Designing an antibody Fv against Nocardioides IscA

A glutamate on a helix stood out at the binding site, its negative charge set right beside a stretch of nonpolar side chains. It belonged to the target, the Fe-S cluster assembly iron-binding protein IscA from Nocardioides, and the binder was an antibody Fv. Every structure and change in binding described here came from a prediction model, so each is a plausible estimate and none was measured.

Target sequence, possibly a single domain of the protein: MLALTDNATEIVNKLTEEVPGISALRIATEPDGESLSVSPAEAAAPDDVVLEQDGATIYVDQPASEFLSDKILDGGVDEEGNIQFALGQQA

Starting Fv: VH: EVQLVESGGGLVQPGGSLRLSCAASGFDFDLFVISWVRQAPGKGLEWVASIAPIGSSTDYADSVKGRFTISADTSKNTAYLQMNSLRAEDTAVYYCARFNKLFGMFYLWGQGTLVTVSS VL: DIQMTQSPSSLSASVGDRVTITCRASQDYGTPVAWYQQKPGKAPKLLIYSNTVLFSGVPSRFSGSGSGTDFTLTISSLQPEDFATYYCQQYYGNTVTFGQGTKVEIK

Co-folded model of the target and the binder:
Amino acid sequence: MLALTDNATEIVNKLTEEVPGISALRIATEPDGESLSVSPAEAAAPDDVVLEQDGATIYVDQPASEFLSDKILDGGVDEEGNIQFALGQQA
Amino acid sequence: EVQLVESGGGLVQPGGSLRLSCAASGFDFDLFVISWVRQAPGKGLEWVASIAPIGSSTDYADSVKGRFTISADTSKNTAYLQMNSLRAEDTAVYYCARFNKLFGMFYLWGQGTLVTVSS
Amino acid sequence: DIQMTQSPSSLSASVGDRVTITCRASQDYGTPVAWYQQKPGKAPKLLIYSNTVLFSGVPSRFSGSGSGTDFTLTISSLQPEDFATYYCQQYYGNTVTFGQGTKVEIK
């Protein structure tokens, strides 16, 4: 199952706390089937996998959940204020 | 509770200077972007400048580059807009607003402060 | 440079009307559009972001659509509190651009 770093949980929690109406981030496959997208969410879609870790909530569509099953999500805010996420391998 | 409050607007002559303040409360000031957006009387919205406090990274509209400086004091949760070499076309209500770069939108706005540049 | 052109510049409508406002980007920047409502003497208020997502507390009669260069804000049944000026906005390359605005007036 996808895991989050402490940095990723922090940025998801801060984003959902500060921006009204966003309770989670959603990770989904793009129409090309090869890439992933991150979007705001208030609720899971019917077939989403729900990941909760240290107060952070992530919804993941089924194809993405299979791809991400051995991954760890890292994240943060860079020096220009961009919110960035990156994938790594779980140990 | 969660708010942005602008101050420092007023009447100034062309060529003069003015500094605006944007006091933030109720949120983590450093995390996201603070911007200034202005609106001339009877006109539309115009983005002026942005600062990302975490890295002190700044961006400016071409119309104000070299004349305006945005800055932040994270210990005071306050952003500033230093306006120099003011011109009549700088007359506007200046809004401070909180910008989220992930979704590309302003989700929190101050009430605005009026700057009038008149001879 | 992003340029955003709204149409119409103004319109008159009655309560209950369906209102459509369009916003056209000068090219496909690949970034989403946000929509704002502004009433006289007040700060703008976010309505829609990521092209289609309703901001917290915005009535469901508001909707957004579009992609590429053409984006639309729709009010399905206009209410008295909806008479205002509406702006689209796009963000690209660390710069923010607003459309010129569309004023919705009571008929």

Numbering runs sequentially along each chain, and residues marked heavy or light are the antibody's. In the starting model that glutamate, target E18, formed a salt bridge with heavy R98, accepted a hydrogen bond from heavy Y107 and lay against heavy F27 and F32. Heavy L102 and F103 in CDR-H3 reached the target's strands, CDR-H2 lay along the loop holding target E79 and E80, and the light chain covered target P20 and P40. Each round was built on and compared with the best design so far, called the reference.

Round 1 made heavy F103Y, and predicted binding was much weaker. The phenylalanine had rested against target I22, S39 and P40, whereas the tyrosine variant could not be placed on the target with confidence. Tyrosine adds only a hydroxyl, so the likely reading was that this largely nonpolar spot had no room or partner for a polar tip.

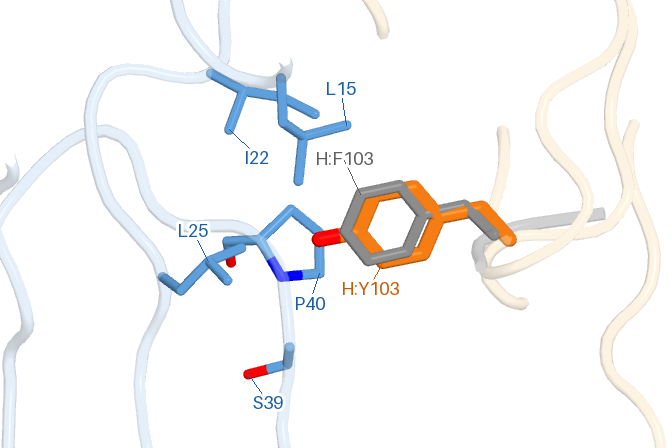
Heavy F103Y laid onto the reference pose near target L15, I22, L25, S39 and P40, with the old side chain gray, the new one orange and the target's residues blue. The close-ups each come from a single predicted structure, whose polar contacts are dashed; some don't hold up in repeat predictions, and the text doesn't count them.

Round 2 tried heavy L31I in CDR-H1, which left predicted binding about the same. Isoleucine touched target K14 and V77 just as leucine had. Either isomer offers a similar amount of hydrocarbon to a valine and the stem of a lysine. The starting design remained the reference.

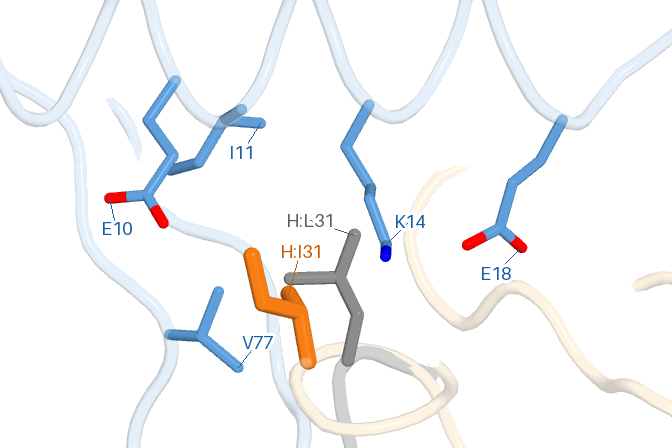
Heavy L31I with target E10, I11, K14, E18 and V77.

In round 3, heavy F103V together with light Y49F weakened predicted binding sharply. Heavy F103 had covered target I22, S39 and P40, and light Y49, a framework residue, had also leaned on that proline. No reliable complex emerged for the variant. Valine is far shorter than phenylalanine and may have left a gap, but its effect could not be separated from the loss of the light-chain hydroxyl.

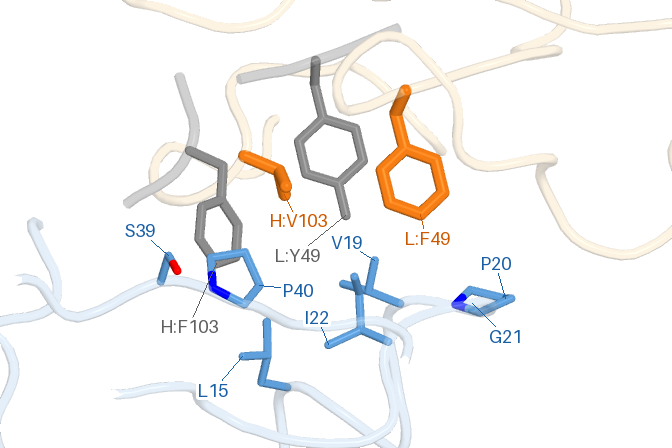
Heavy F103V and light Y49F with target L15, V19, P20, G21, I22, S39 and P40.

Round 4 introduced heavy Y107N in CDR-H3, with far weaker predicted binding as the result. The tyrosine had hydrogen-bonded to target E18 and pressed against both E18 and V19. With asparagine, the binding arrangement became uncertain. An amide can donate hydrogen bonds too, but it is short and polar, and probably could not replace the ring over the valine.

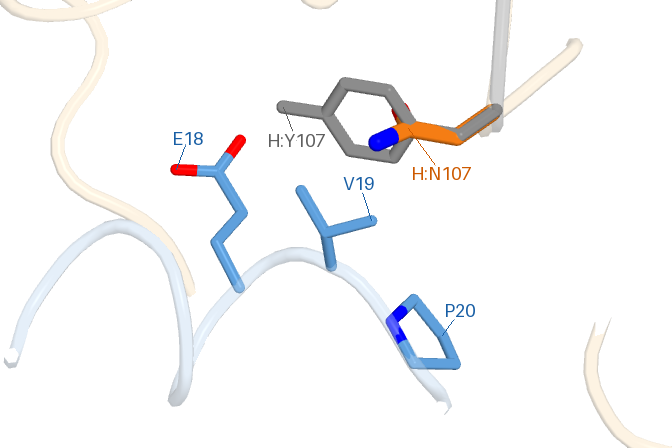
Heavy Y107N laid onto the reference pose beside target E18, V19 and P20.

With heavy F32H in round 5, predicted binding fell steeply. This CDR-H1 phenylalanine had sat among target L15, E18 and I83, spanning helix and strand, and the histidine variant found no dependable placement. Histidine keeps a flat ring, but a smaller and more polar one, which presumably suited the leucine and isoleucine poorly.

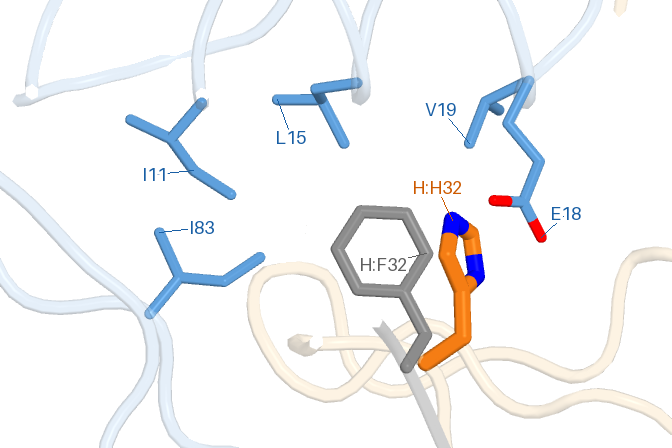
Heavy F32H laid onto the reference pose among target I11, L15, E18, V19 and I83.

Round 6 paired heavy L102D with light Y91N, and the pair was predicted to bind much more weakly. Heavy L102 had lain against target I83, while light Y91 in CDR-L3 had only grazed target N82. The model could not settle on a complex. Putting a carboxylate against an isoleucine seemed the likelier cause, since charges are costly to bury, though neither mutation was tested alone.

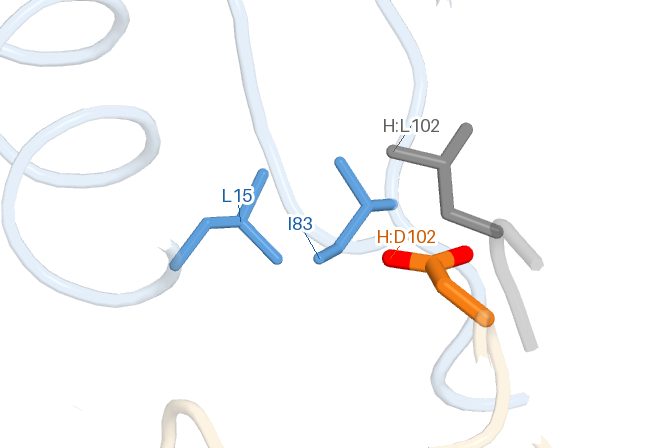
Heavy L102D with target L15 and I83.

Round 7 made heavy Y107F, and predicted binding was much stronger. The ring stayed on target V19 but lost its hydrogen bond and its close contact with target E18. The neighbours shifted as well. Heavy F32 traded target I83 for V19, heavy L31 picked up I83, heavy F27 drew back from E18, and heavy D30 came near the like charge of E18.

Losing a hydrogen bond and bringing two acids together would ordinarily be costs, so the gain may have come from a better fit of the nonpolar side chains. Taken with round 4, this suggested that the ring was what mattered at heavy position 107. The variant became the reference.

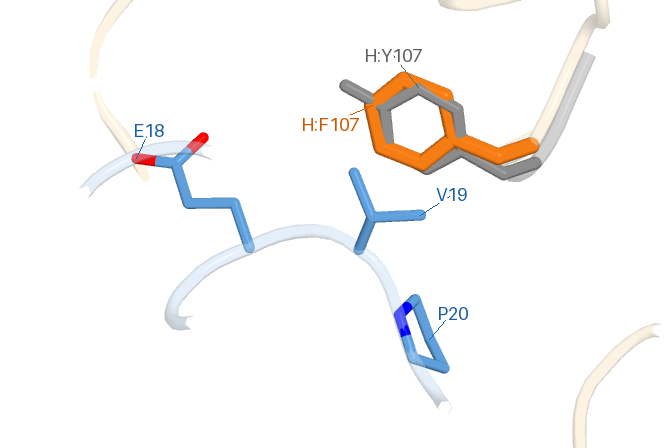
Heavy Y107F beside target E18, V19 and P20.

Round 8 tested light N51A in CDR-L2 and gave weaker predicted binding. Neither asparagine nor alanine kept a consistent contact with the target, so the interface did not explain the result. The asparagine may have helped to hold its own loop in shape, and it was retained.

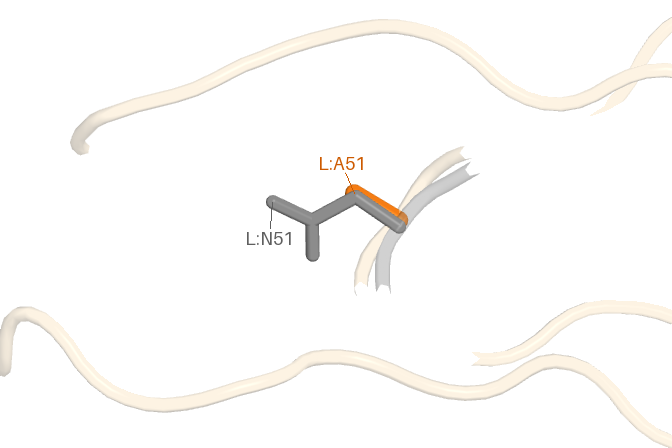
Light N51A, with no target residue close enough to be drawn.

In round 9, heavy V33L and light F55M together produced a large drop in predicted binding. Heavy V33 in CDR-H1 had just brushed target E80 and G81, and the longer leucine rested firmly on G81. In CDR-L2, methionine lay on target P20 as the phenylalanine had. Light Y49 gained target I22, while light S56 lost P20. The leucine could have crowded the target's backbone, or the flexible methionine could have been a poorer partner for proline than a flat ring; the round did not distinguish these.

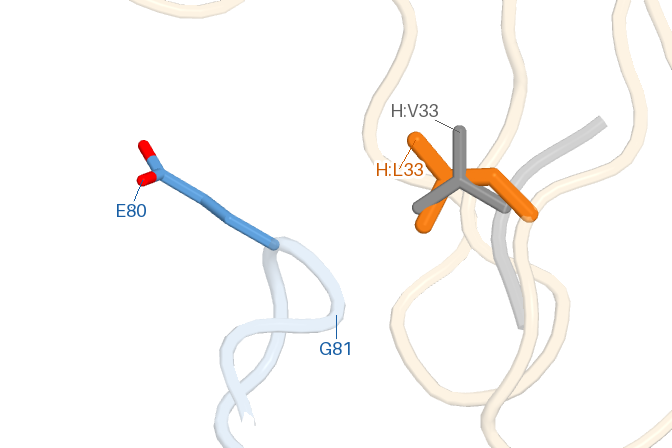
Heavy V33L with target E80 and G81.

Heavy F27Y, in round 10, made predicted binding far weaker. In the reference this CDR-H1 ring scarcely reached target E18, and the tyrosine pressed against it without forming an evident hydrogen bond. The added contact did not itself explain the loss. Possibly the hydroxyl crowded a glutamate that was already paired with heavy R98.

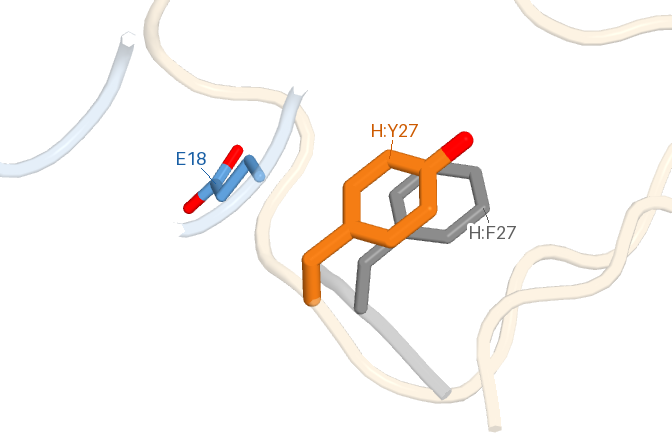
Heavy F27Y beside target E18.

Round 11 returned to heavy L31I, and this time predicted binding was stronger. Leucine and isoleucine both touched target K14, V77 and I83, so the neighbours alone did not account for the difference. Since round 2, however, heavy Y107F had brought this position into contact with I83, and isoleucine, which branches nearer the backbone, may have fitted the altered surroundings better. The value of a mutation evidently depended on its background. The reference now carried heavy L31I and Y107F.

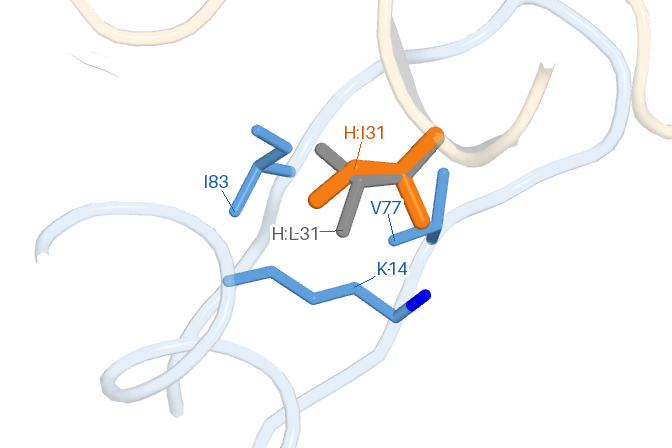
Heavy L31I with target K14, V77 and I83.

Round 12 combined heavy F107N with light F55S, and predicted binding became much weaker. The two rings had covered adjacent loop residues, target V19 and P20 respectively, and with small polar side chains in their place the complex was no longer modelled with confidence. The result agreed with the asparagine in round 4, but left the serine's share unknown.

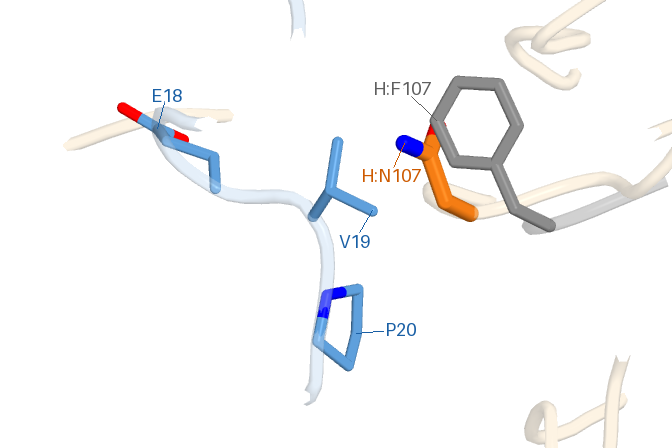
Heavy F107N near target E18, V19 and P20.

Light Y49L followed in round 13 and cut predicted binding heavily. Tyrosine had lain on target P40, whereas leucine touched target V19 instead, leaving light S50 to meet the proline. Aromatic faces stack well on proline rings, and a small serine was probably a poor substitute. Although it sat in the framework, light Y49 behaved as a working part of the interface.

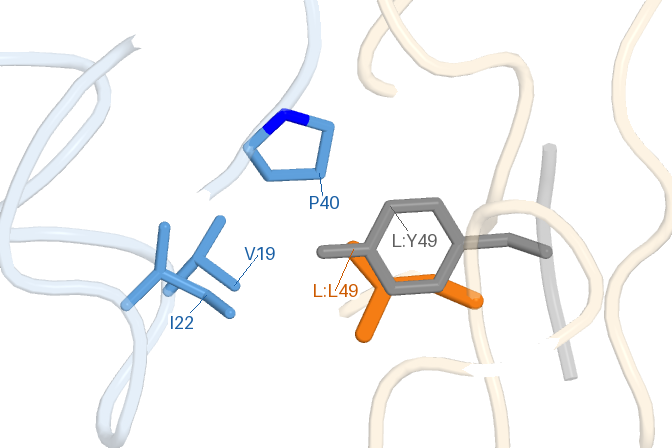
Light Y49L with target V19, I22 and P40.

In round 14, heavy S57A in CDR-H2 made no appreciable difference to predicted binding. Serine and alanine both rested against target E80, which suggested that a small side chain sufficed and the hydroxyl added little. The reference kept its serine.

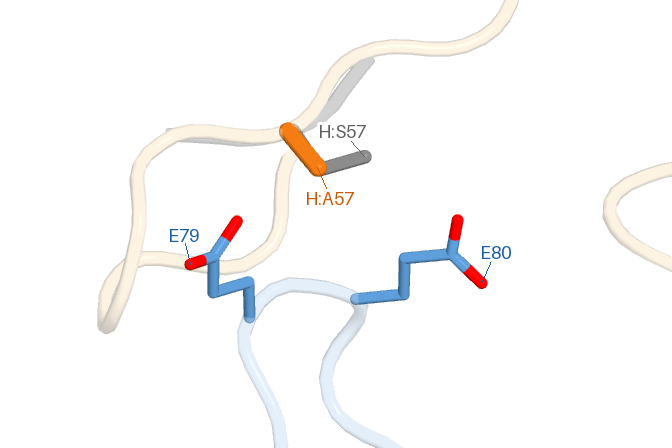
Heavy S57A beside target E79 and E80.

Round 15 made heavy F32L and heavy F103L, and the variant was predicted to bind far more weakly. In the reference, heavy F32 met target L15, E18 and V19, and heavy F103 met target I22, L25, S39 and P40. The double leucine variant had no trustworthy placement. Leucine is nonpolar too, so at least one of these positions apparently needed the size or flatness of the ring as well.

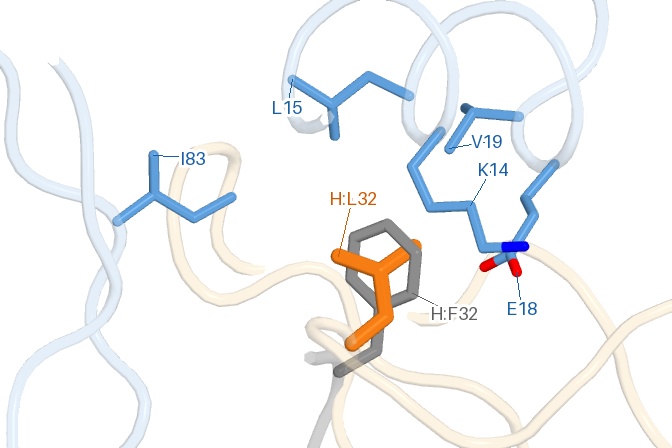
Heavy F32L among target K14, L15, E18, V19 and I83.

Round 16 brought heavy D28T and heavy G104P, which together strengthened predicted binding. Neither position touched the target consistently before or after; the starting salt bridge from heavy D28 to target K14 had already lapsed. The change at the interface was that heavy F103 also reached target V38. Proline restricts the backbone and may have steadied CDR-H3 next to that ring, while threonine removed a negative charge from CDR-H1 near an acidic target. Neither could be credited alone, and both entered the reference.

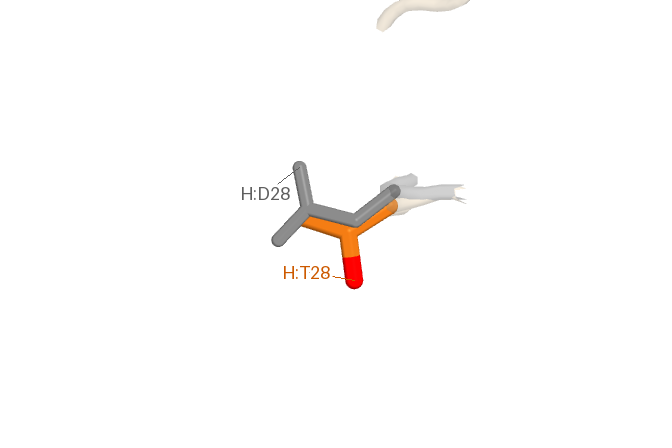
Heavy D28T, with no target residue close enough to be drawn.

In round 17, heavy N100G with heavy F103L left predicted binding much weaker. Heavy N100 had lightly touched target L15, V19 and I83, and heavy F103 had been surrounded by target I22, L25, V38, S39 and P40. The variant's position on the target was unresolved. Leucine probably underfilled that space and glycine may have loosened CDR-H3, but their contributions were not separated.

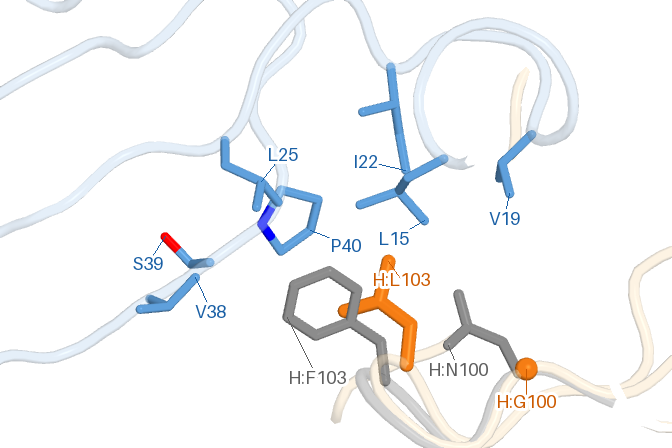
Heavy F103L and heavy N100G with target L15, V19, I22, L25, V38, S39 and P40.

The best design overall was the round 16 reference, carrying heavy D28T, L31I, G104P and Y107F. Its interface was modelled with confidence, and its predicted binding was much stronger than at the start.

Final Fv: VH: EVQLVESGGGLVQPGGSLRLSCAASGFTFDIFVISWVRQAPGKGLEWVASIAPIGSSTDYADSVKGRFTISADTSKNTAYLQMNSLRAEDTAVYYCARFNKLFPMFFLWGQGTLVTVSS VL: DIQMTQSPSSLSASVGDRVTITCRASQDYGTPVAWYQQKPGKAPKLLIYSNTVLFSGVPSRFSGSGSGTDFTLTISSLQPEDFATYYCQQYYGNTVTFGQGTKVEIK

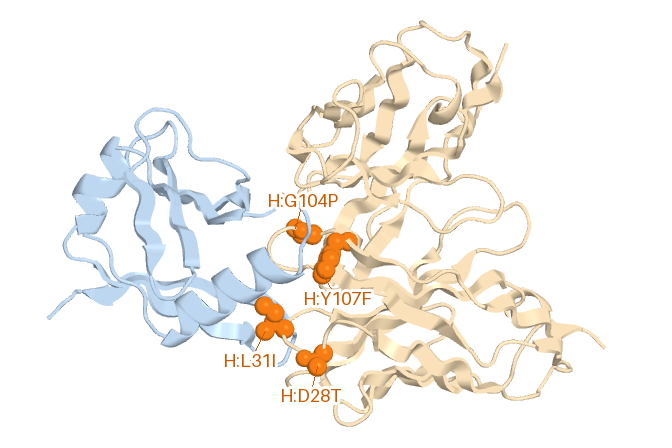
The whole final complex, with the target pale blue, the binder pale orange and the side chains that differ from the start as orange spheres.

For this target, the predictions favored a nonpolar, largely aromatic core. They preferred phenylalanine at heavy 103 against target I22, L25 and V38 to P40, at heavy 32 against target L15, E18 and V19, and at heavy 107 over target V19. The best design also had heavy I31 on target K14, V77 and I83, heavy L102 on target I83 and F85, and the rings of light Y49 and F55 on target P40 and P20. Salt bridges joined heavy R98 to target E18 and heavy D30 to target K14, and heavy K101 and light N94 hydrogen-bonded to target E80, although none of those four antibody residues was varied.

The predictions also favored heavy T28 and P104 as a pair, kept light N51 despite its lack of steady contact, and accepted serine or alanine at heavy 57. They argued against hydroxyls on the rings at heavy 27, 103 and 107, against smaller or more polar replacements for the core rings, and, less certainly, against a charge facing target I83.